Researcher: The target is Immunity protein 26 from Gammaproteobacteria: MGKLKRIKKLNSGDVFAIPLSNGFAFCVVCVGNEIAFFDHKVDASEMPNSLVELPIAFRVLVGNGEAQAGKWIFLDNIKLSDEMLSKSNFLHKPVGSQDYFIYCDGKSVMASEEEVKGLELFTVWFAEDILRRLEELFDGKECSTTAAIKMQLNIPF

The starting design is an 88-residue minibinder: MVSKKEIKKRAKKAKALLSELLSEFEENEEYSKSEIKEVKELIKKFIEYLEKGDFLLARVALFKLDAMVEEDNEDAERLIDKLRALVR

Predicted starting complex, target first:
Amino acid sequence: MGKLKRIKKLNSGDVFAIPLSNGFAFCVVCVGNEIAFFDHKVDASEMPNSLVELPIAFRVLVGNGEAQAGKWIFLDNIKLSDEMLSKSNFLHKPVGSQDYFIYCDGKSVMASEEEVKGLELFTVWFAEDILRRLEELFDGKECSTTAAIKMQLNIPF
Amino acid sequence: MVSKKEIKKRAKKAKALLSELLSEFEENEEYSKSEIKEVKELIKKFIEYLEKGDFLLARVALFKLDAMVEEDNEDAERLIDKLRALVR
């Protein structure tokens, strides 16, 4: 009967509202420590109708405890779509390497530039990075965090 | 871009924090010998990535360490939070 201090493990299908500077965004916990963030912003923290049909803006690996750190508001648990139940591919480019790899479910396989275009970077996102990305998205801006990392890794796309 | 001087400073802090974290794992009788071996390997990887300035992979190693921490271990959770600050 301990005091819950940190949401260590989230359940698949958990839906959160994410407080923004103006309004709320929404996300759903998928599988493999991935969370999908919807391209949908509203003034109230109410559960959107037909959430799983909303467009996904980005889906990334998220660190433990980040829902608590970001003060995300738990709304409900929903049934996931088939896409949400499948693990994602991520771009892995080791520091100092010219090679690209696709990371999926613990394995990395060498891949061409064409094969990795559009993939999220293989890393773990913190709540402050996610908030910044969401604010930028709804202001019509590109993700500054991703852009900075790609510049550092010499990823031209 | 984080300077080599700042990386060295962060690596020194990380080593101290990771030593404390390892003690938290080793003092807990519920961890098997193979789990302790995995913890030690993850600690080594975190330090190596951090010293190389590879904060993306350092975060991955830290995430895996955090996943092995028990929910009600406040001391270990506090150490993980301090380590997160070094790879932001």

Modeller: All structures and outcomes here are computed predictions, with no binding measured.

Researcher: Binder Arg59 salt-bridges target Asp129, hydrogen-bonds to the Val124 backbone and lies against Phe126. Binder Glu74 and Val87 graze target Lys5 and Phe126. How does Arg59Tyr+Glu74Gln+Val87Gly rate: better, worse or equivalent?

Modeller: Far worse, by prediction. No reliable bound arrangement emerges. Losing arginine's polar contacts may matter, but the three edits cannot be separated.

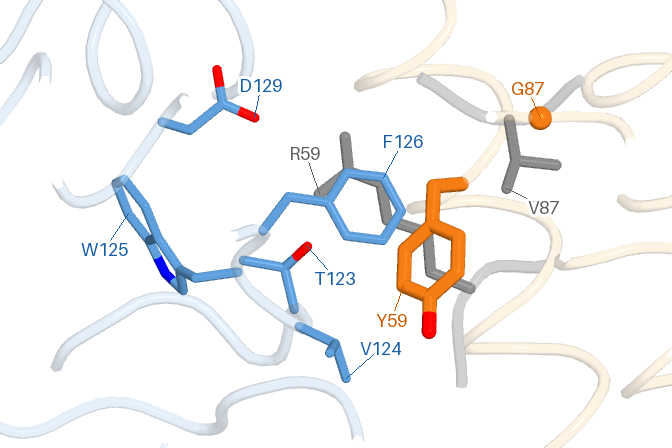
Arg59Tyr and Val87Gly, with old side chains gray, new ones orange, and target residues including Phe126 and Asp129 blue. Only one of the repeated predictions is pictured each time, with dashes for its possible hydrogen bonds; the text goes by what most predictions agree on, which may be fewer bonds.

Researcher: Binder Phe63 rests against target Asn33, Gly63, Asn64 and Val124. Binder Ala67 grazes target Asn64, and binder Glu77 meets target Arg6. Is Phe63His+Ala67Asn+Glu77Asn an improvement?

Modeller: Yes, a predicted improvement, making it the parent sequence. The new residues hydrogen-bond to target Asn33, Asn64 and Arg6, respectively. This polar patch plausibly favors hydrogen-bonding partners, though no single edit can take credit.

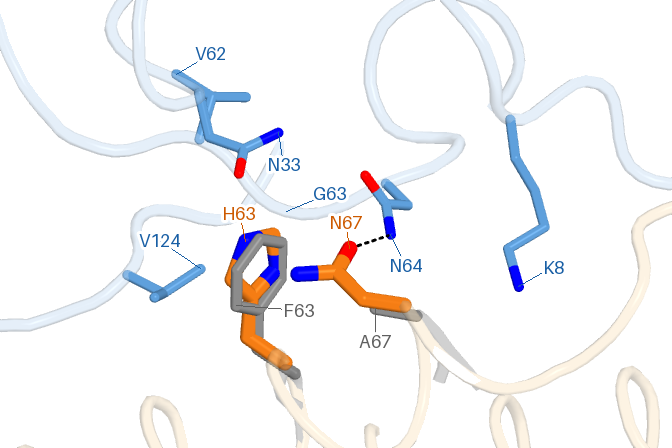
Phe63His and Ala67Asn beside target Asn33, Gly63 and Asn64.

Researcher: Binder Asp54 touches target Val95 and hydrogen-bonds to its backbone. Does Asp54Glu damage the interface?

Modeller: Yes, predicted binding suffers. Glutamate keeps the contact but loses the hydrogen bond, probably because its extra carbon misplaces the carboxylate.

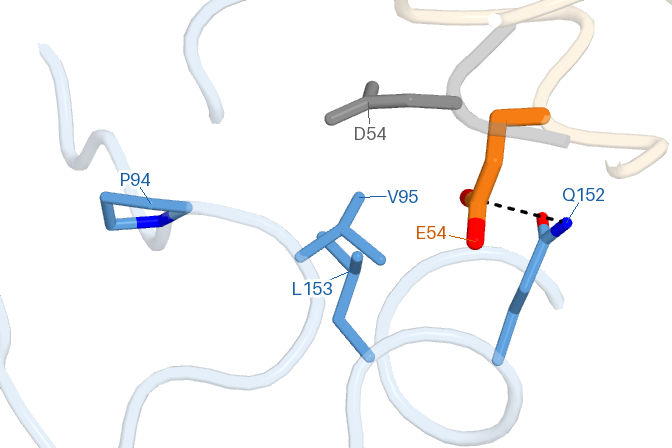
Asp54Glu beside target Pro94 and Val95.

Researcher: Binder Ile80 only brushes target Arg6. How would a candidate carrying Ile80Asp fare?

Modeller: It is expected to bind worse than the parent sequence. Aspartate salt-bridges target Arg6 and hydrogen bonds appear elsewhere, so the contacts don't explain the decline.

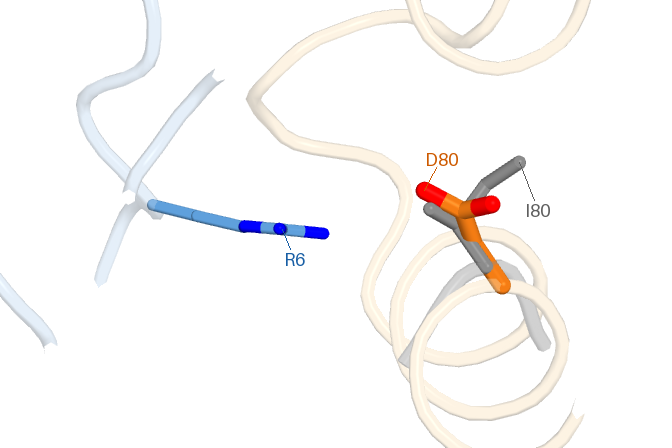
Ile80Asp beside target Arg6.

Researcher: Binder Leu56 contacts target Thr123 and Ile149, its backbone hydrogen-bonding to that threonine. Will Leu56Pro bind worse?

Modeller: No, it is predicted to bind better, and is carried forward. Proline keeps the backbone bond and the Ile149 contact, while the backbone of binder Gly53 gains a bond to target Gln152. Its ring may steady the start of this helix.

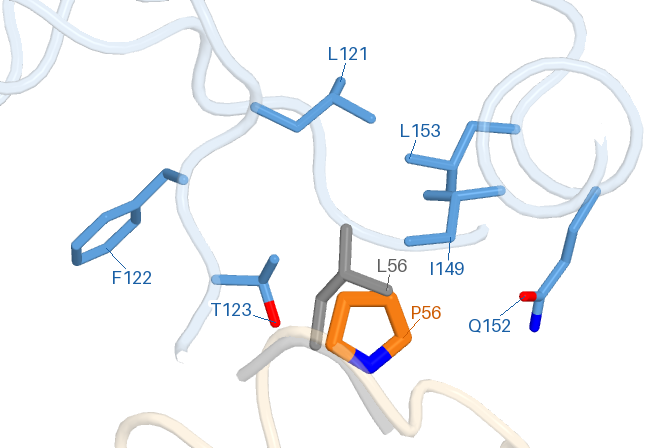
Leu56Pro beside target Thr123, Ile149 and Gln152.

Researcher: Binder Leu57 nestles against target His92, Pro94 and Phe122. Is binding preserved with Leu57Tyr?

Modeller: No, predicted binding falls sharply. Tyrosine additionally reaches target Lys93, Val95 and Leu153, hydrogen-bonding to the Lys93 backbone. Those gains don't explain the result; perhaps the ring is too bulky.

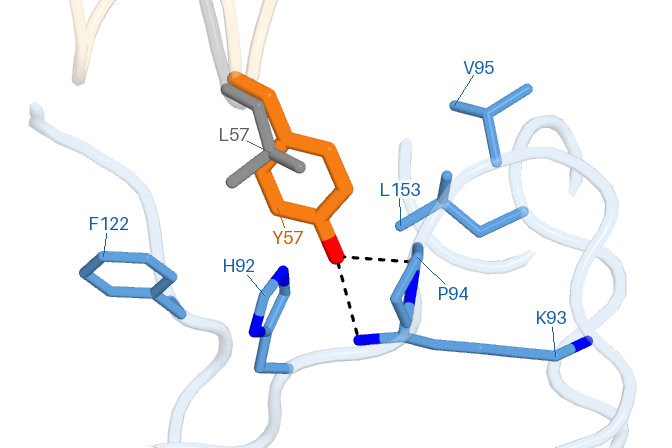
Leu57Tyr beside target His92, Lys93 and Phe122.

Researcher: The binder's Gly53 backbone bonds to target Gln152. Binder Asp66 salt-bridges target Arg6 and Lys8 and bonds to Asn64, while binder Asn77 hydrogen-bonds to both basic residues. How does Gly53Asn+Asp66Glu+Asn77Trp rate?

Modeller: Far worse, as modelled. The binder shifts, with its Asn53 engaging target Gln152 and its Trp77 meeting target Ile7. Binder Glu66 loses the salt bridges and approaches the target's own Glu66, so repulsion may contribute.

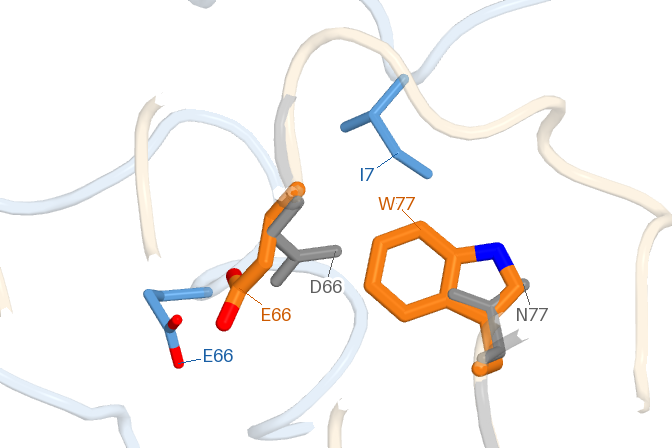
Asp66Glu and Asn77Trp near target Ile7 and Glu66, with the old binder overlaid on the new pose.

Researcher: Binder Asp54 and Arg59 hold target Val95, Val124, Phe126 and Asp129 between them, and binder Asp72 skims target Lys5. Is Asp54Arg+Arg59Phe+Asp72Tyr an improvement?

Modeller: No, a large predicted step backward, with no dependable placement on the target. Removing two polar anchors together is a plausible cause.

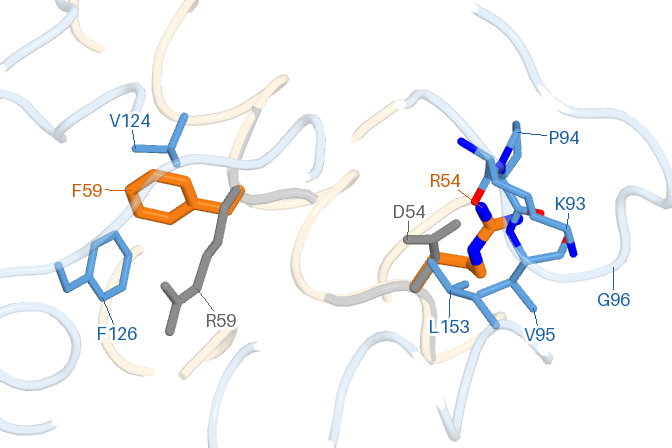
Arg59Phe and Asp54Arg near target Val95, Val124 and Phe126, with the candidate overlaid on the earlier pose.

Researcher: Does Leu57Ala, replacing the leucine against target His92, Pro94 and Phe122, damage the interface?

Modeller: Yes, binding is expected to suffer. Alanine retains only Phe122, and is probably too short to cover the patch.

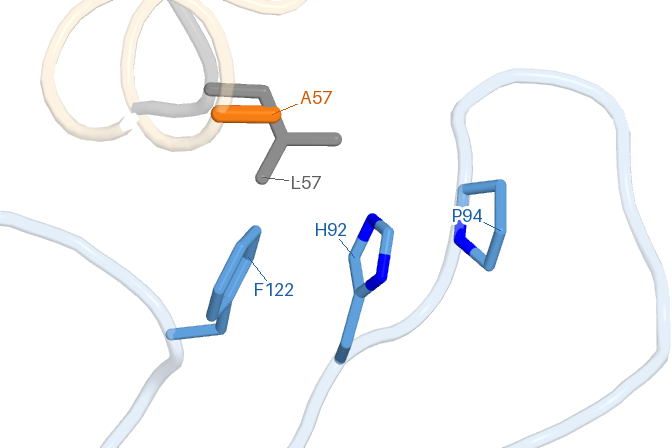
Leu57Ala beside target His92, Pro94 and Phe122.

Researcher: Were the binder to carry Leu57Met against those same residues, how would it fare?

Modeller: Worse than the parent sequence, by prediction. Methionine keeps target His92 and Phe122 but misses Pro94, suggesting that leucine's branched shape matters as well as its hydrophobicity.

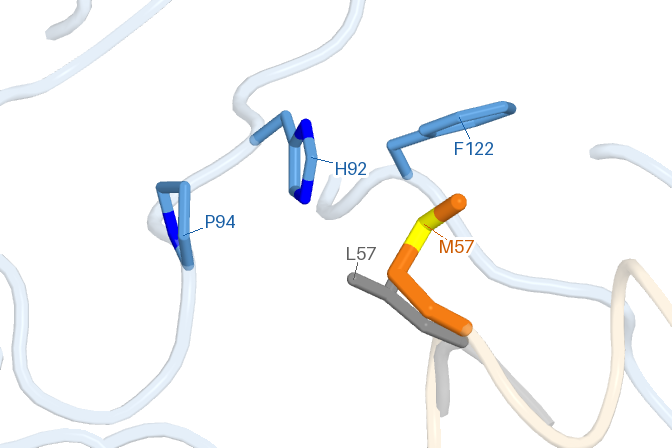
Leu57Met beside target His92, Pro94 and Phe122.

Researcher: Binder Pro56 touches target Ile149 and bonds through its backbone to target Thr123. Will Pro56Ile bind worse?

Modeller: Yes, far worse in the prediction. Isoleucine makes the contacts leucine did, but binder Asp54 loses its bond to target Val95. Both larger side chains trail proline, which points toward backbone shape as its advantage.

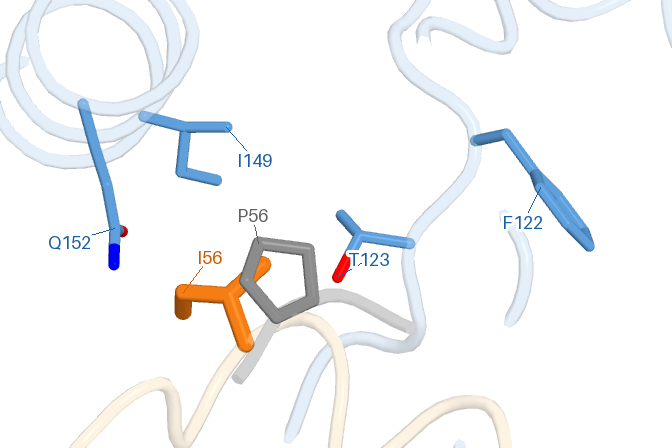
Pro56Ile beside target Thr123 and Ile149.

Researcher: Binder Leu57 covers the target's Phe122 patch, the binder's Val69 backbone bonds to target Lys8, and binder Val87 contacts target Phe126. Does Leu57Glu+Val69Thr+Val87Gln preserve binding?

Modeller: No, computed binding is greatly reduced. Binder Glu57 and Thr69 hydrogen-bond to target His92 and Lys8, respectively, while binder Gln87 hardly reaches target Phe126. Lost nonpolar packing probably outweighs those bonds.

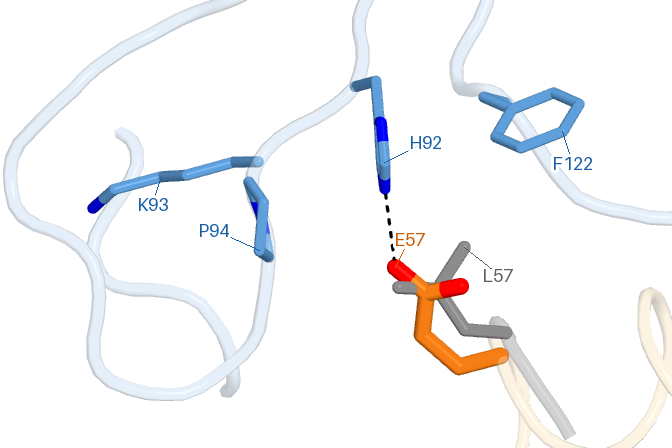
Leu57Glu beside target His92, Pro94 and Phe122.

Researcher: Binder Arg84 salt-bridges target Glu66 and Glu128 and leans on Phe126. Is Arg84Lys better, worse or equivalent?

Modeller: A better binder, as predicted, and the new parent sequence. Lysine keeps target Glu66 and Phe126 as the pose shifts. Binder Met1, Val2 and Glu30 now reach target Met151, Gln152 and Leu4, while binder Leu57 leaves target His92 and Pro94. The benefit may come from this repositioning.

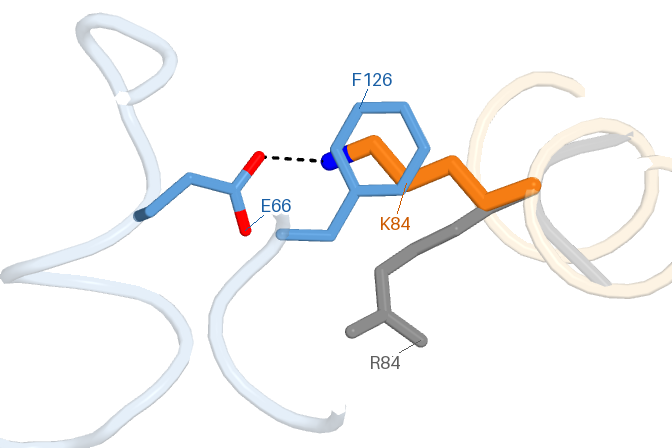
Arg84Lys near target Glu66 and Phe126, with the old binder overlaid on the new pose.

Researcher: The binder's Val2 backbone and Asn67 bond to target Gln152 and Asn64, respectively, and binder Met68 brushes target Arg6. Is Val2Leu+Asn67Glu+Met68Glu an improvement?

Modeller: No, a predicted step backward. Those contacts persist, but despite gains elsewhere, binder Glu30 and Tyr31 leave target Leu4, and binder Val60 leaves target Phe122. That lost packing may be responsible.

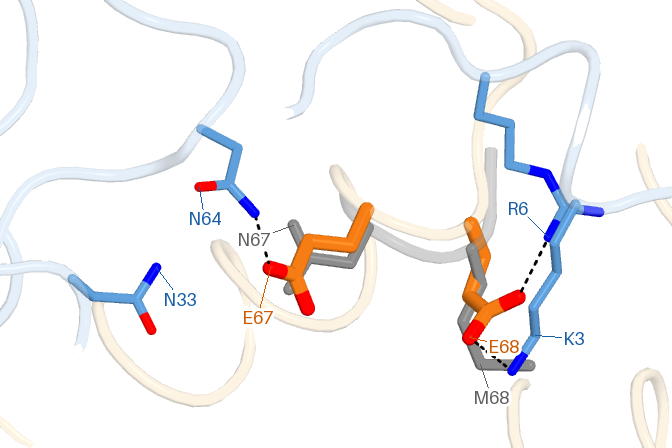
Asn67Glu and Met68Glu beside target Arg6 and Asn64.

Researcher: Binder Asn67 hydrogen-bonds to target Asn64. Does Asn67Tyr damage the interface?

Modeller: Yes, modelled binding suffers badly. Tyrosine merely skims target Arg6, Ile7 and Asn64, probably because its long ring cannot reproduce the amide's bond.

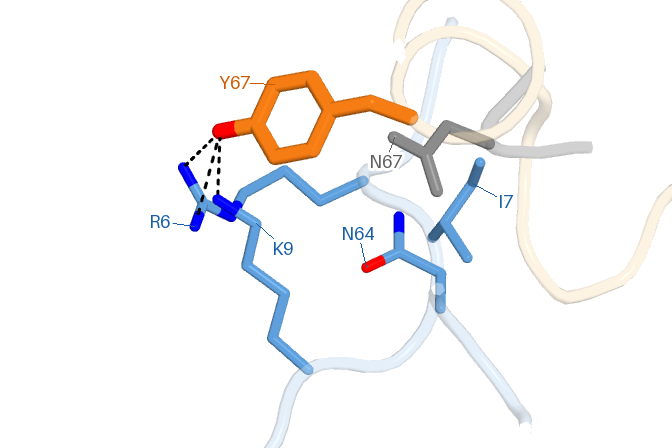
Asn67Tyr beside target Arg6, Ile7 and Asn64.

Researcher: Binder Arg59 still engages target Val124, Phe126 and Asp129. How would Arg59Asn fare?

Modeller: It is expected to fare worse. Asparagine touches target Phe126 and bonds to Thr123, but loses the Asp129 salt bridge and Val124 backbone bond. Arginine's reach and charge both seem useful.

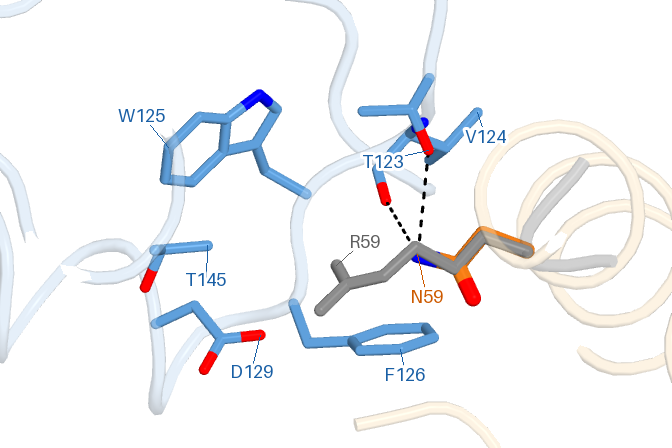
Arg59Asn beside target Thr123, Val124, Phe126 and Asp129.

Researcher: Binder Met1 and Tyr31 touch target Met151 and Leu4, and binder Lys84 holds target Glu66 and Phe126. Will Met1Phe+Tyr31Phe+Lys84Leu bind worse?

Modeller: Yes, much worse by prediction. In a shifted pose, binder Phe1 meets target Gln152, binder Phe31 has no stable partner, and binder Leu84 only grazes target Arg6 and Phe126. The missing salt bridge is one possible cause.

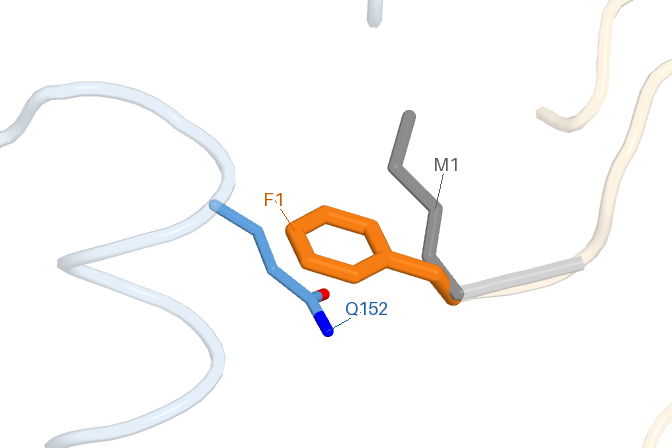
Met1Phe near target Gln152, with the old binder overlaid on the new pose.

Researcher: Binder Asn28 brushes target Leu4, binder Lys84 pairs with target Glu66, and binder Arg88 with target Glu128 and Asp129. Is binding preserved with Asn28Lys+Lys84Leu+Arg88Glu?

Modeller: No, predicted binding drops steeply, and no convincing complex forms. Removing two positive charges and adding a negative one likely suits this acidic patch poorly.

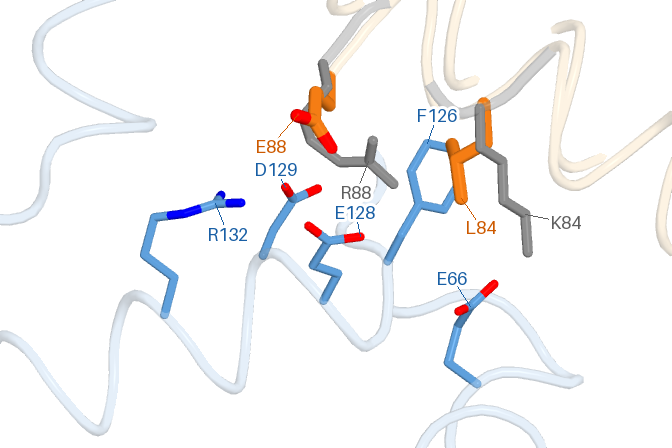
Arg88Glu and Lys84Leu near target Glu66, Glu128 and Asp129, with the candidate overlaid on the earlier pose.

Researcher: Which candidate is best overall?

Modeller: The one carrying Leu56Pro+Phe63His+Ala67Asn+Glu77Asn+Arg84Lys, predicted to bind far better than the starting design: MVSKKEIKKRAKKAKALLSELLSEFEENEEYSKSEIKEVKELIKKFIEYLEKGDFPLARVALHKLDNMVEEDNEDANRLIDKLKALVR

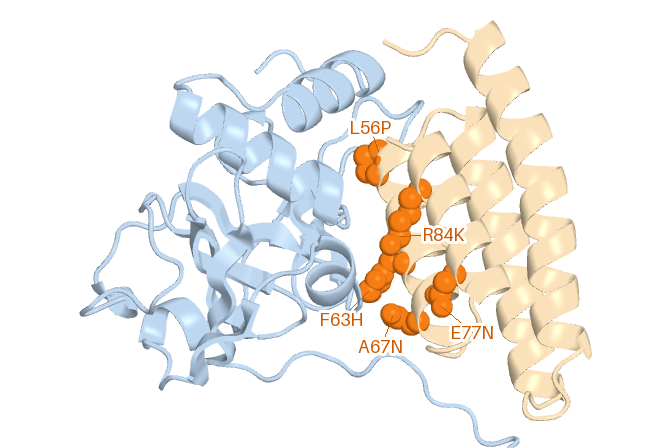
The final complex, with the target pale blue, the binder pale orange and the changed side chains as orange spheres.

Researcher: What does this target want from a binder?

Modeller: The predictions favor positive side chains facing target Glu66, Glu128 and Asp129: arginine at binder position 59, lysine at 84 and, less certainly, arginine at 88. Against target Phe122, Thr123 and Ile149, they favor a compact nonpolar group of binder Pro56, Leu57 and Val60. Short polar residues suit the flanks, with binder Asp54 at target Val95 and binder Asn67 at target Asn64. Binder His63 and Asn77 are supported only as part of a group of edits.

They disfavor replacing binder Leu57 or Arg59, lengthening its Asp54, or placing isoleucine at 56, tyrosine at 67 or aspartate at 80. Extra contacts alone do not ensure better predicted binding, so side chains should match the local shape and charge.